The target was the UPF0235 protein HKL88_03175 from a Bacteroidia bacterium, or possibly one domain of it. Its site spanned several strands and adjoining loops, and the binder was a nanobody, numbered here sequentially along its chain. All structures, and all gains, losses and ties in binding, were computed rather than measured.

Target sequence: MLVIFVKVKPGASHNELHVESPNMLSVKIKAKPVDGQANRYLVDYLAEKLNISRSKITIQKGASSRMKRIALGMVQSEWDEILKKISA

Starting nanobody: QVQLQESGGGLVQAGGSLRLSCAASGNSISDSFSGWYRQAPGKEREFVAGIWGEDETFYADSVKGRFTISRDNAKNTVYLQMNSLKPEDTAVYYCAVEDDPLSSSDEYKEYWGQGTQVTVSS

Co-folded model of the target and the binder:
């Protein structure tokens, strides 16, 4: 199980994802930051953008903060390949 | 609300070191994401390093192993130790802090310093 960090900017005009470092993404999402709404939207967007099942994405820490500690159900080599694809 | 003041920039020869400081006044930054970004002439601002929580640190690939971010909560200050500097590290370096996301406010806020010039000569 691999851990990454996602810095979320909710309430944006459009969804957007940037790779800041091998273990940190910066993500803008259109969802408002109210309650759990942004977290569900974030997981859906990440699943789509990373082309993985939602079941492989778990928010471990930061459910009520803009910085999320996220567990990915994969190994480092799989993550490295995903990083290459989303950076291209 | 937070006000940020960078210091420690300057001119250094390749292979040298500099330590940048970002002193925050106002609210504590201990629970916030704090980061260093840089912008070279004609380029977009890019992420350099970040720190969050107790021990979570993040580095751009181009600086990993050479730069170290740290935070002194008692001084409300973030540091960037830059070792083994290269001419391509030449840029204006900016400190940024994101507001506490556990606040009752729905507003996302970012605070930025004015920048400090780092010039690495070959």
């Amino acid at each position: 199980m691999l851990v990454i960090f996602v810095k979320v900017k909710p309430g944006a005009s459009h969804n957007e994802l940037h790779v800041e470092s091998p273990n940190m993404l910066s993500v803008k999402i259109k969802a408002k930051p109210v309650d759990g709404q942004a977290n569900r939207y974030l997981v859906d967007y990440l699943a789509e953008k990373l082309n993985i099942s939602r079941s492989k994405i778990t928010i471990q820490k930061g459910a009520s903060s803009r910085m999320k500690r996220i567990a990915l159900g994969m190994v480092q080599s799989e993550w490295d390949e995903i990083l290459k694809k989303i950076s291209a | 609300q937070v006000q940020l003041q960078e210091s420690g920039g300057g001119l250094v020869q390749a292979g040298g070191s500099l330590r940048l400081s970002c002193a925050a006044s106002g609210n504590s930054i201990s629970d916030s994401f704090s980061g260093w970004y840089r912008q070279a002439p004609g380029k977009e601002r890019e992420f350099v390093a970040g720190i969050w929580g107790e021990d979570e640190t993040f580095y751009a690939d181009s600086v990993k192993g050479r730069f170290t971010i740290s935070r002194d909560n008692a001084k409300n200050t973030v540091y960037l130790q830059m070792n083994s500097l290269k001419p391509e590290d030449t840029a204006v370096y900016y400190c940024a802090v994101e507001d506490d996301p556990l606040s009752s406010s729905d507003e996302y806020k970012e605070y930025w310093g004015q920048g400090t010039q780092v010039t690495v000569s070959s």

The site combined a hydrophobic patch (Phe5, Met24, Met67) with basic residues (Lys7, Lys9, Arg66). Initially, binder Phe33 (CDR1), Phe47 (framework), and Trp52 and Phe58 (CDR2) covered the patch, while CDR3 Glu98 and Glu110 paired with target Lys7 and Lys9, respectively. Each step modified the working design, the best one so far, and only improvements were kept.

## Step 1: Positions 58 and 99

The Phe58Leu and Asp99Gly variant was predicted to perform on par with the working design. Leucine kept target Phe5 and Met24 but lost Asn23, suggesting that a smaller hydrophobe could serve here. CDR3 position 99 only grazed target Arg66 either way.

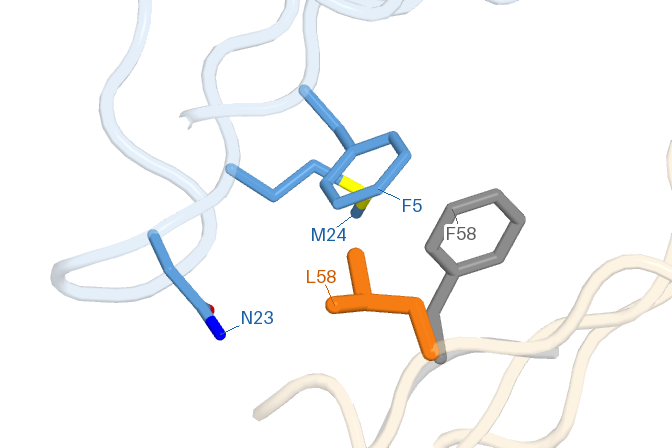
Phe58Leu near target Phe5, Asn23 and Met24, with the old binder overlaid on the new pose (old side chain gray, new orange, target residues blue). Each close-up shows one of several predicted models, with close polar atoms joined by dashes; only those that persist from model to model count as bonds in the text.

## Step 2: Positions 101 and 105

The computed effect of Pro101Asp and Ser105Glu, both in CDR3, was positive. Glu105 reached target Lys32 and Pro33, where serine had made no stable contact. Asp101 remained peripheral, but binder residues 99 and 100 gained hydrogen bonds in the target's Arg66–Met67 segment, perhaps because removing proline freed the loop. Both replacements were kept.

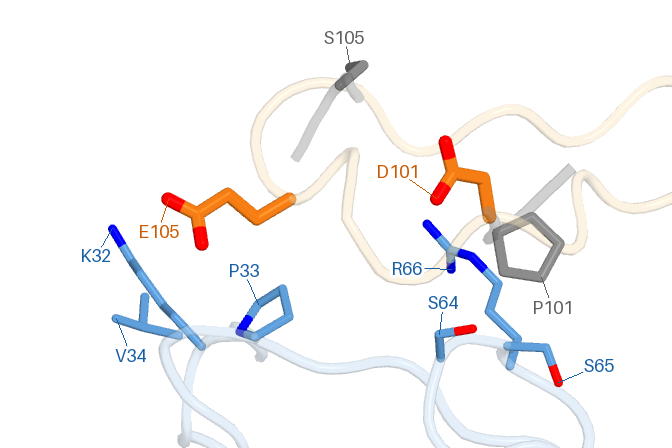
Pro101Asp and Ser105Glu near target Lys32, Pro33 and Ser64–Arg66.

## Step 3: Positions 52, 56 and 98

Versus the working design, the Trp52Tyr, Glu56Val and Glu98Asp variant was predicted to bind better. Tyr52 retained target Phe5 and Met67 and added a hydrogen bond to the Ser64 backbone. Val56 replaced a charge beside target Phe5 with a nonpolar group, and Asp98 formed salt bridges with Arg66 as well as Lys7. Binder Thr57 gained a backbone hydrogen bond to target Asn23, while binder Tyr37 and Asp100 lost hydrogen bonds. The replacements were carried forward together, their individual contributions unresolved.

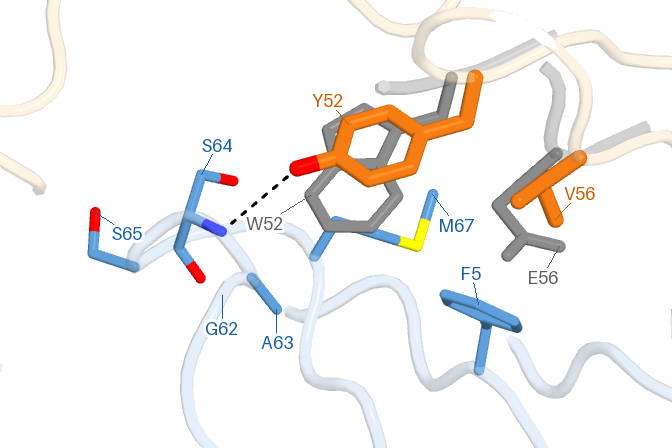
Trp52Tyr and Glu56Val near target Phe5, Ser64 and Met67.

## Step 4: Positions 105 and 108

Carrying Glu105Asp and Tyr108Trp, the binder was about unchanged in predicted binding. The shorter Asp105 only brushed target Pro33. Trp108 exchanged tyrosine's hydrogen bonds to target Lys7 and Arg66 for packing against Lys9, while still lying against Arg66.

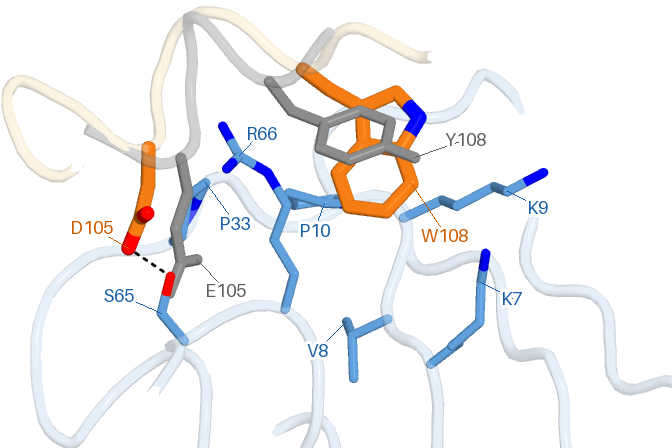
Tyr108Trp and Glu105Asp near target Lys7, Lys9, Pro33 and Arg66.

## Step 5: Positions 56, 105 and 110

With Val56Tyr, Glu105Gln and Glu110Trp, the binder greatly underperformed the working design in the prediction. Tyr56 still met target Phe5, but Gln105 lost Pro33. Trp110 merely rested against target Lys7, which lost its salt bridges to both Glu110 and Asp98. Poorer charge pairing was a plausible cause.

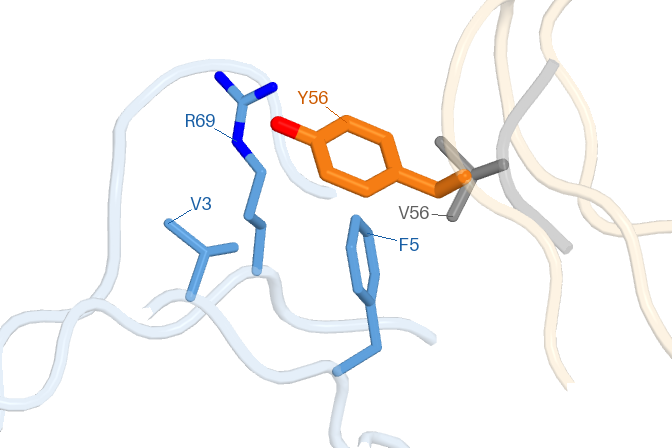
Val56Tyr near target Val3, Phe5 and Arg69.

## Step 6: Positions 59 and 98

Once Tyr59Gln and Asp98Tyr were made, the binder was expected to grip far more loosely. CDR2 position 59 remained marginal. Tyr98 hydrogen-bonded to target Lys7 but could not replace the salt bridges. The pose shifted, and binder Phe33, Tyr52 and Val56 lost packing contacts, suggesting that a bulky, neutral residue fitted poorly at 98.

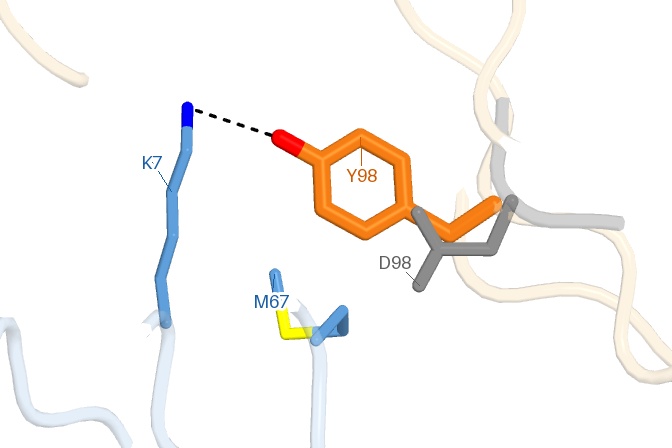
Asp98Tyr near target Lys7 and Met67, with the old binder overlaid on the new pose.

## Step 7: Positions 102 and 108

The Leu102Ile and Tyr108Ala variant performed on par with the working design in the calculation. Position 102 only skimmed target Ser65 with either side chain. Ala108 still touched target Arg66 without tyrosine's hydrogen bonds, which, as in step 4, appeared dispensable.

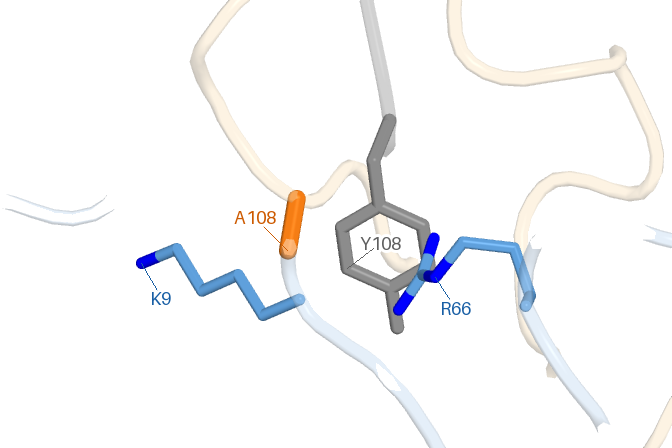
Tyr108Ala near target Lys9 and Arg66, with the old binder overlaid on the new pose.

## Step 8: Positions 56 and 57

The modelled effect of Val56Met and Thr57His was negative. Methionine preserved the contact with target Phe5, but His57 lost the backbone hydrogen bond to Asn23. Since that bond did not use the threonine side chain, the replacements may have repositioned the CDR2 backbone.

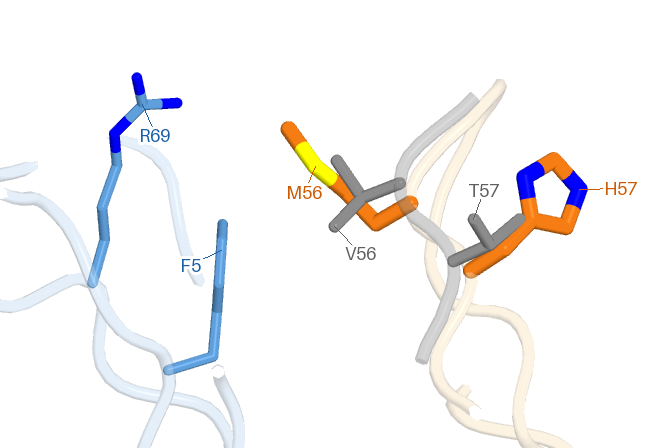
Val56Met and Thr57His near target Phe5 and Arg69.

## Step 9: Positions 52, 57 and 98

The Tyr52Glu, Thr57Ser and Asp98Gln variant was predicted to bind far worse. In a different pose, Glu52 paired with target Arg66 instead of covering Phe5 and Met67. Ser57 lost target Asn23, and Gln98 met Lys7 without a salt bridge. The new ion pair apparently could not offset these losses.

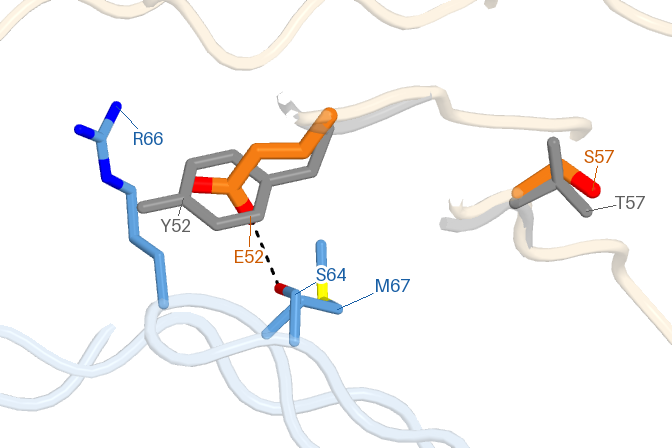
Tyr52Glu and Thr57Ser near target Ser64, Arg66 and Met67, with the old binder overlaid on the new pose.

## Step 10: Positions 58, 98 and 108

Carrying Phe58Tyr, Asp98Glu and Tyr108Phe, the binder was severely impaired in computed binding. It docked differently: Tyr58 left target Asn23 and Met24 for hydrogen bonds with Ser65 and Met67, Glu98 hardly reached Lys7, and Phe108 moved toward Ser26–Lys28. Glu98 had paired with Lys7 in earlier designs, so the contacts did not identify the cause.

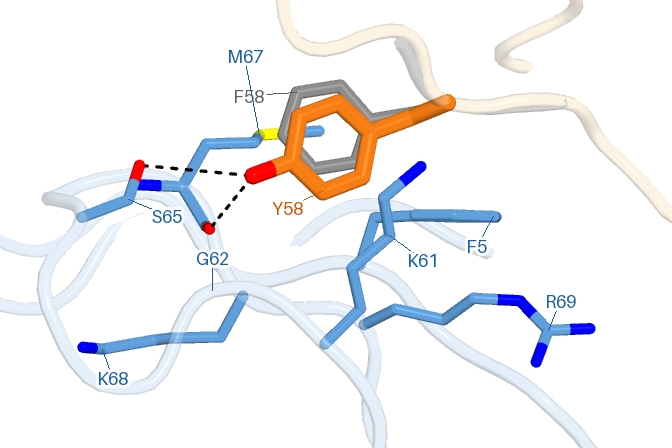
Phe58Tyr near target Phe5, Ser65, Met67 and Arg69, with the old binder overlaid on the new pose.

## Step 11: Positions 58 and 105

With Phe58Leu and Glu105Trp, the binder fell far short of the working design in the prediction. No reliable pose emerged. Leu58 had been tolerated in step 1, which cast suspicion on a bulky tryptophan beside target Pro33, although the background had since changed.

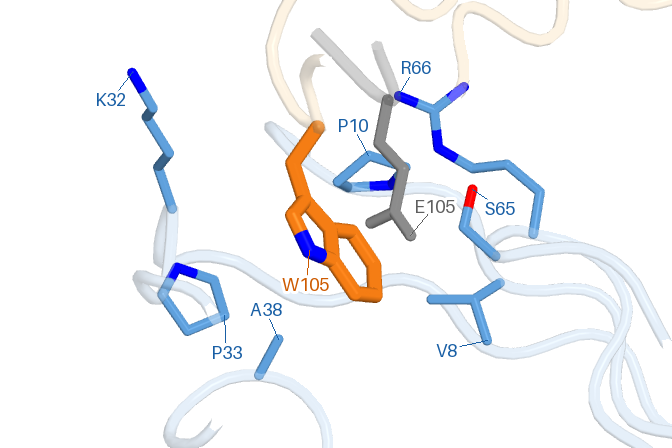
Glu105Trp near target Pro10, Lys32, Pro33 and Arg66.

## Step 12: Positions 108 and 110

After Tyr108Phe and Glu110Tyr, the expected grip was far looser. The pose shifted, and Phe108 left target Lys7 and Arg66 for Val8 and Lys9. Tyr110 offered Lys7 a hydrogen bond and packing in place of a salt bridge. As in step 5, losing this acid was a plausible contributor.

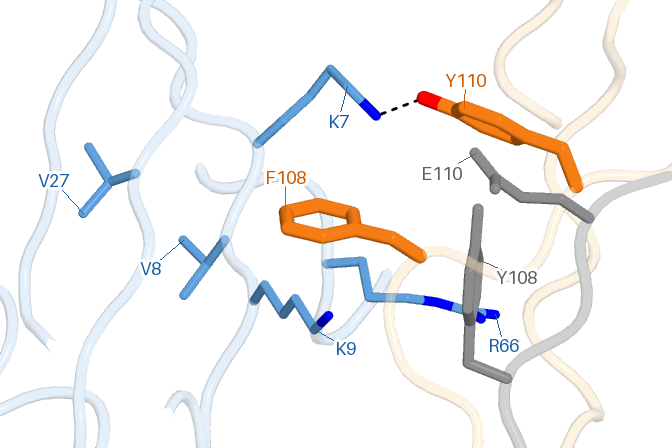
Tyr108Phe and Glu110Tyr near target Lys7, Val8, Lys9 and Arg66, with the old binder overlaid on the new pose.

## Step 13: Positions 33 and 108

The Phe33Gln and Tyr108Gln variant was predicted to perform far worse, and its placement was uncertain. Phe33 had lain against target Lys7, Met24 and Met67, a largely nonpolar surface ill suited to glutamine. Position 108 had accepted even alanine, making 33 the likelier cause.

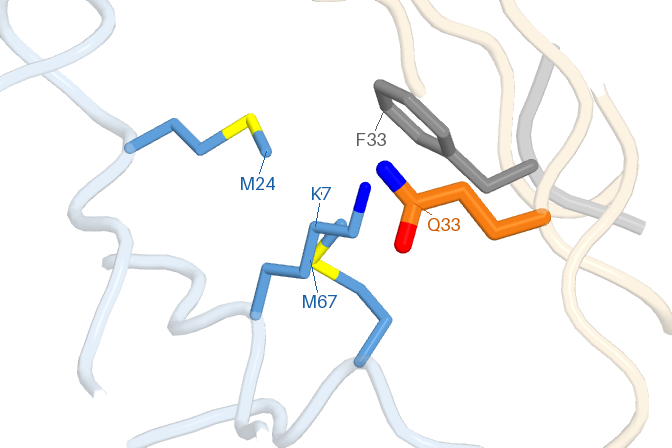
Phe33Gln near target Lys7, Met24 and Met67.

## Step 14: Positions 33 and 59

The computed effect of Phe33Leu and Tyr59Trp was strongly negative, again without a dependable pose. Leucine, though hydrophobic, may have failed to fill the ring's place between the target methionines. A penalty from tryptophan, where Tyr59 had only grazed target Glu20–Pro22, could not be excluded.

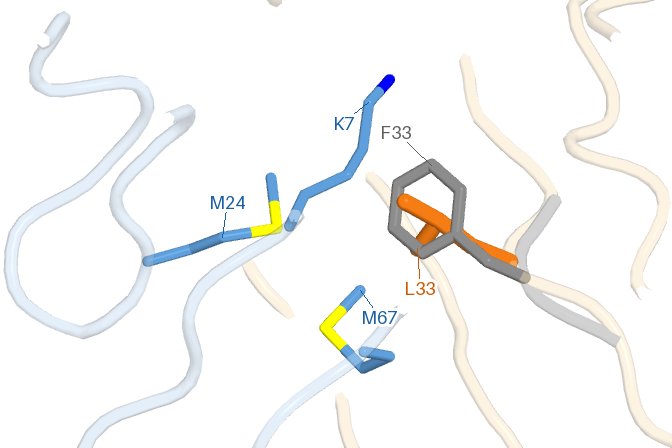
Phe33Leu near target Lys7, Met24 and Met67.

## Step 15: Positions 57 and 58

The Thr57Ser and Phe58Val variant was modelled to bind far worse and could not be placed with confidence. Valine may have been too short to span target Phe5 and Met24 as phenylalanine and leucine had. Ser57 might also have disturbed the bond to target Asn23.

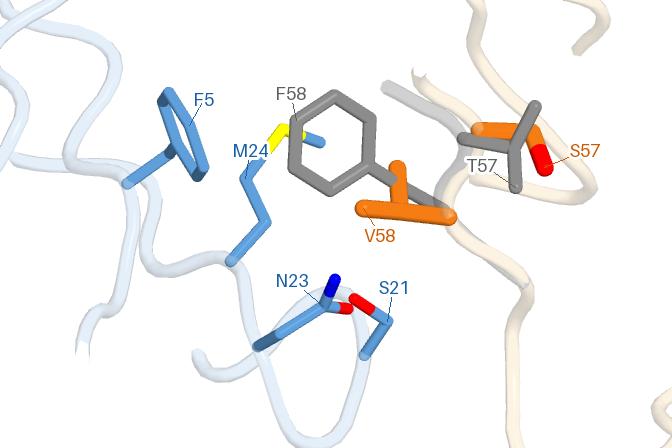
Phe58Val and Thr57Ser near target Phe5, Asn23 and Met24, with the variant overlaid on the earlier pose.

## Step 16: Positions 107 and 108

Carrying Glu107Tyr and Tyr108Asn, the binder was improved in predicted binding. Glu107 had lacked a lasting contact, whereas Tyr107 lay against target Pro10 and Pro33, whose rings suit an aromatic partner. Asn108 gave up the bonds to target Lys7 and Arg66, instead touching Lys9 and hydrogen-bonding to the Pro10 backbone. Binder Asp100 also bonded to the target's Arg66 backbone. Both replacements were kept.

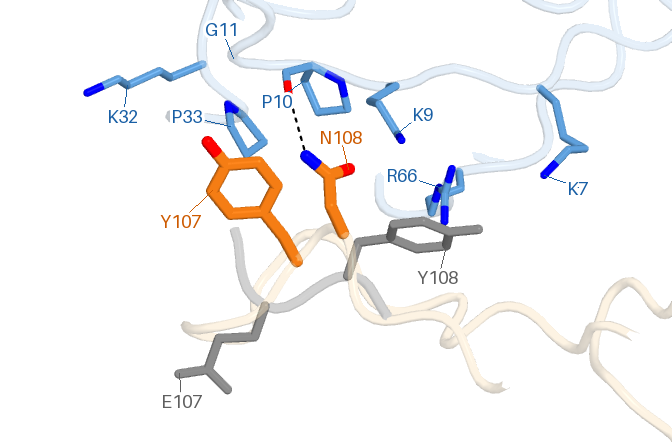
Tyr108Asn and Glu107Tyr near target Lys9, Pro10, Pro33 and Arg66.

## Step 17: Positions 100, 101 and 103

With Asp100Glu, Asp101Leu and Ser103Met, the binder underperformed the working design in the calculation. Glu100 bonded to the backbone of target Met67 rather than Arg66, and binder Leu102 lost target Ser65. Leu101 and Met103, like their predecessors, found no steady partner, so the added hydrophobic surface apparently went unused.

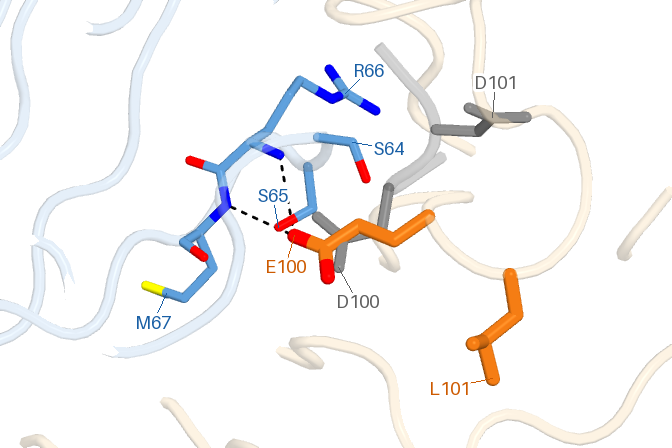
Asp100Glu and Asp101Leu near target Ser64–Met67.

## What the predictions favored

The best design came from step 16 and was predicted to bind far better than the start, with a confidently modelled interface. It carried Trp52Tyr, Glu56Val, Glu98Asp, Pro101Asp, Ser105Glu, Glu107Tyr and Tyr108Asn.

Final nanobody: QVQLQESGGGLVQAGGSLRLSCAASGNSISDSFSGWYRQAPGKEREFVAGIYGEDVTFYADSVKGRFTISRDNAKNTVYLQMNSLKPEDTAVYYCAVDDDDLSSEDYNKEYWGQGTQVTVSS

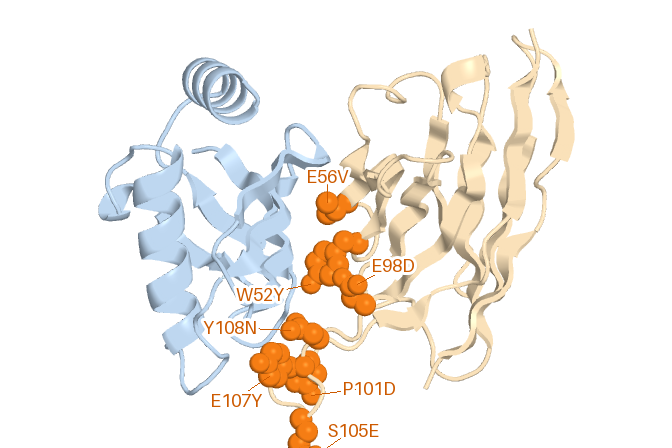
The final complex, with the target pale blue, the binder pale orange and side chains differing from the start as orange spheres.

Because replacements came in groups, the preferences at single positions remained inferences. The predictions favored aromatic binder residues at 33, 47, 52 and 58 over the target's Phe5–Met24–Met67 patch, with valine at 56 and threonine at 57 bonding through its backbone to target Asn23. They favored acids at 98 and 110, finally paired with target Lys7 and Lys9. Elsewhere in CDR3, they favored Asp100 and Leu102 along the target's Ser64–Arg66 loop, an acid at 105, and Tyr107 with a small, polar Asn108 against the target's proline-bearing loops.

The changes to avoid, on these predictions, were removing the acid at 98 or 110, losing the ring at 33 or 52, replacing Thr57, shortening 58 to valine, placing tryptophan at 105, and adding hydrophobic side chains where they had no target partner.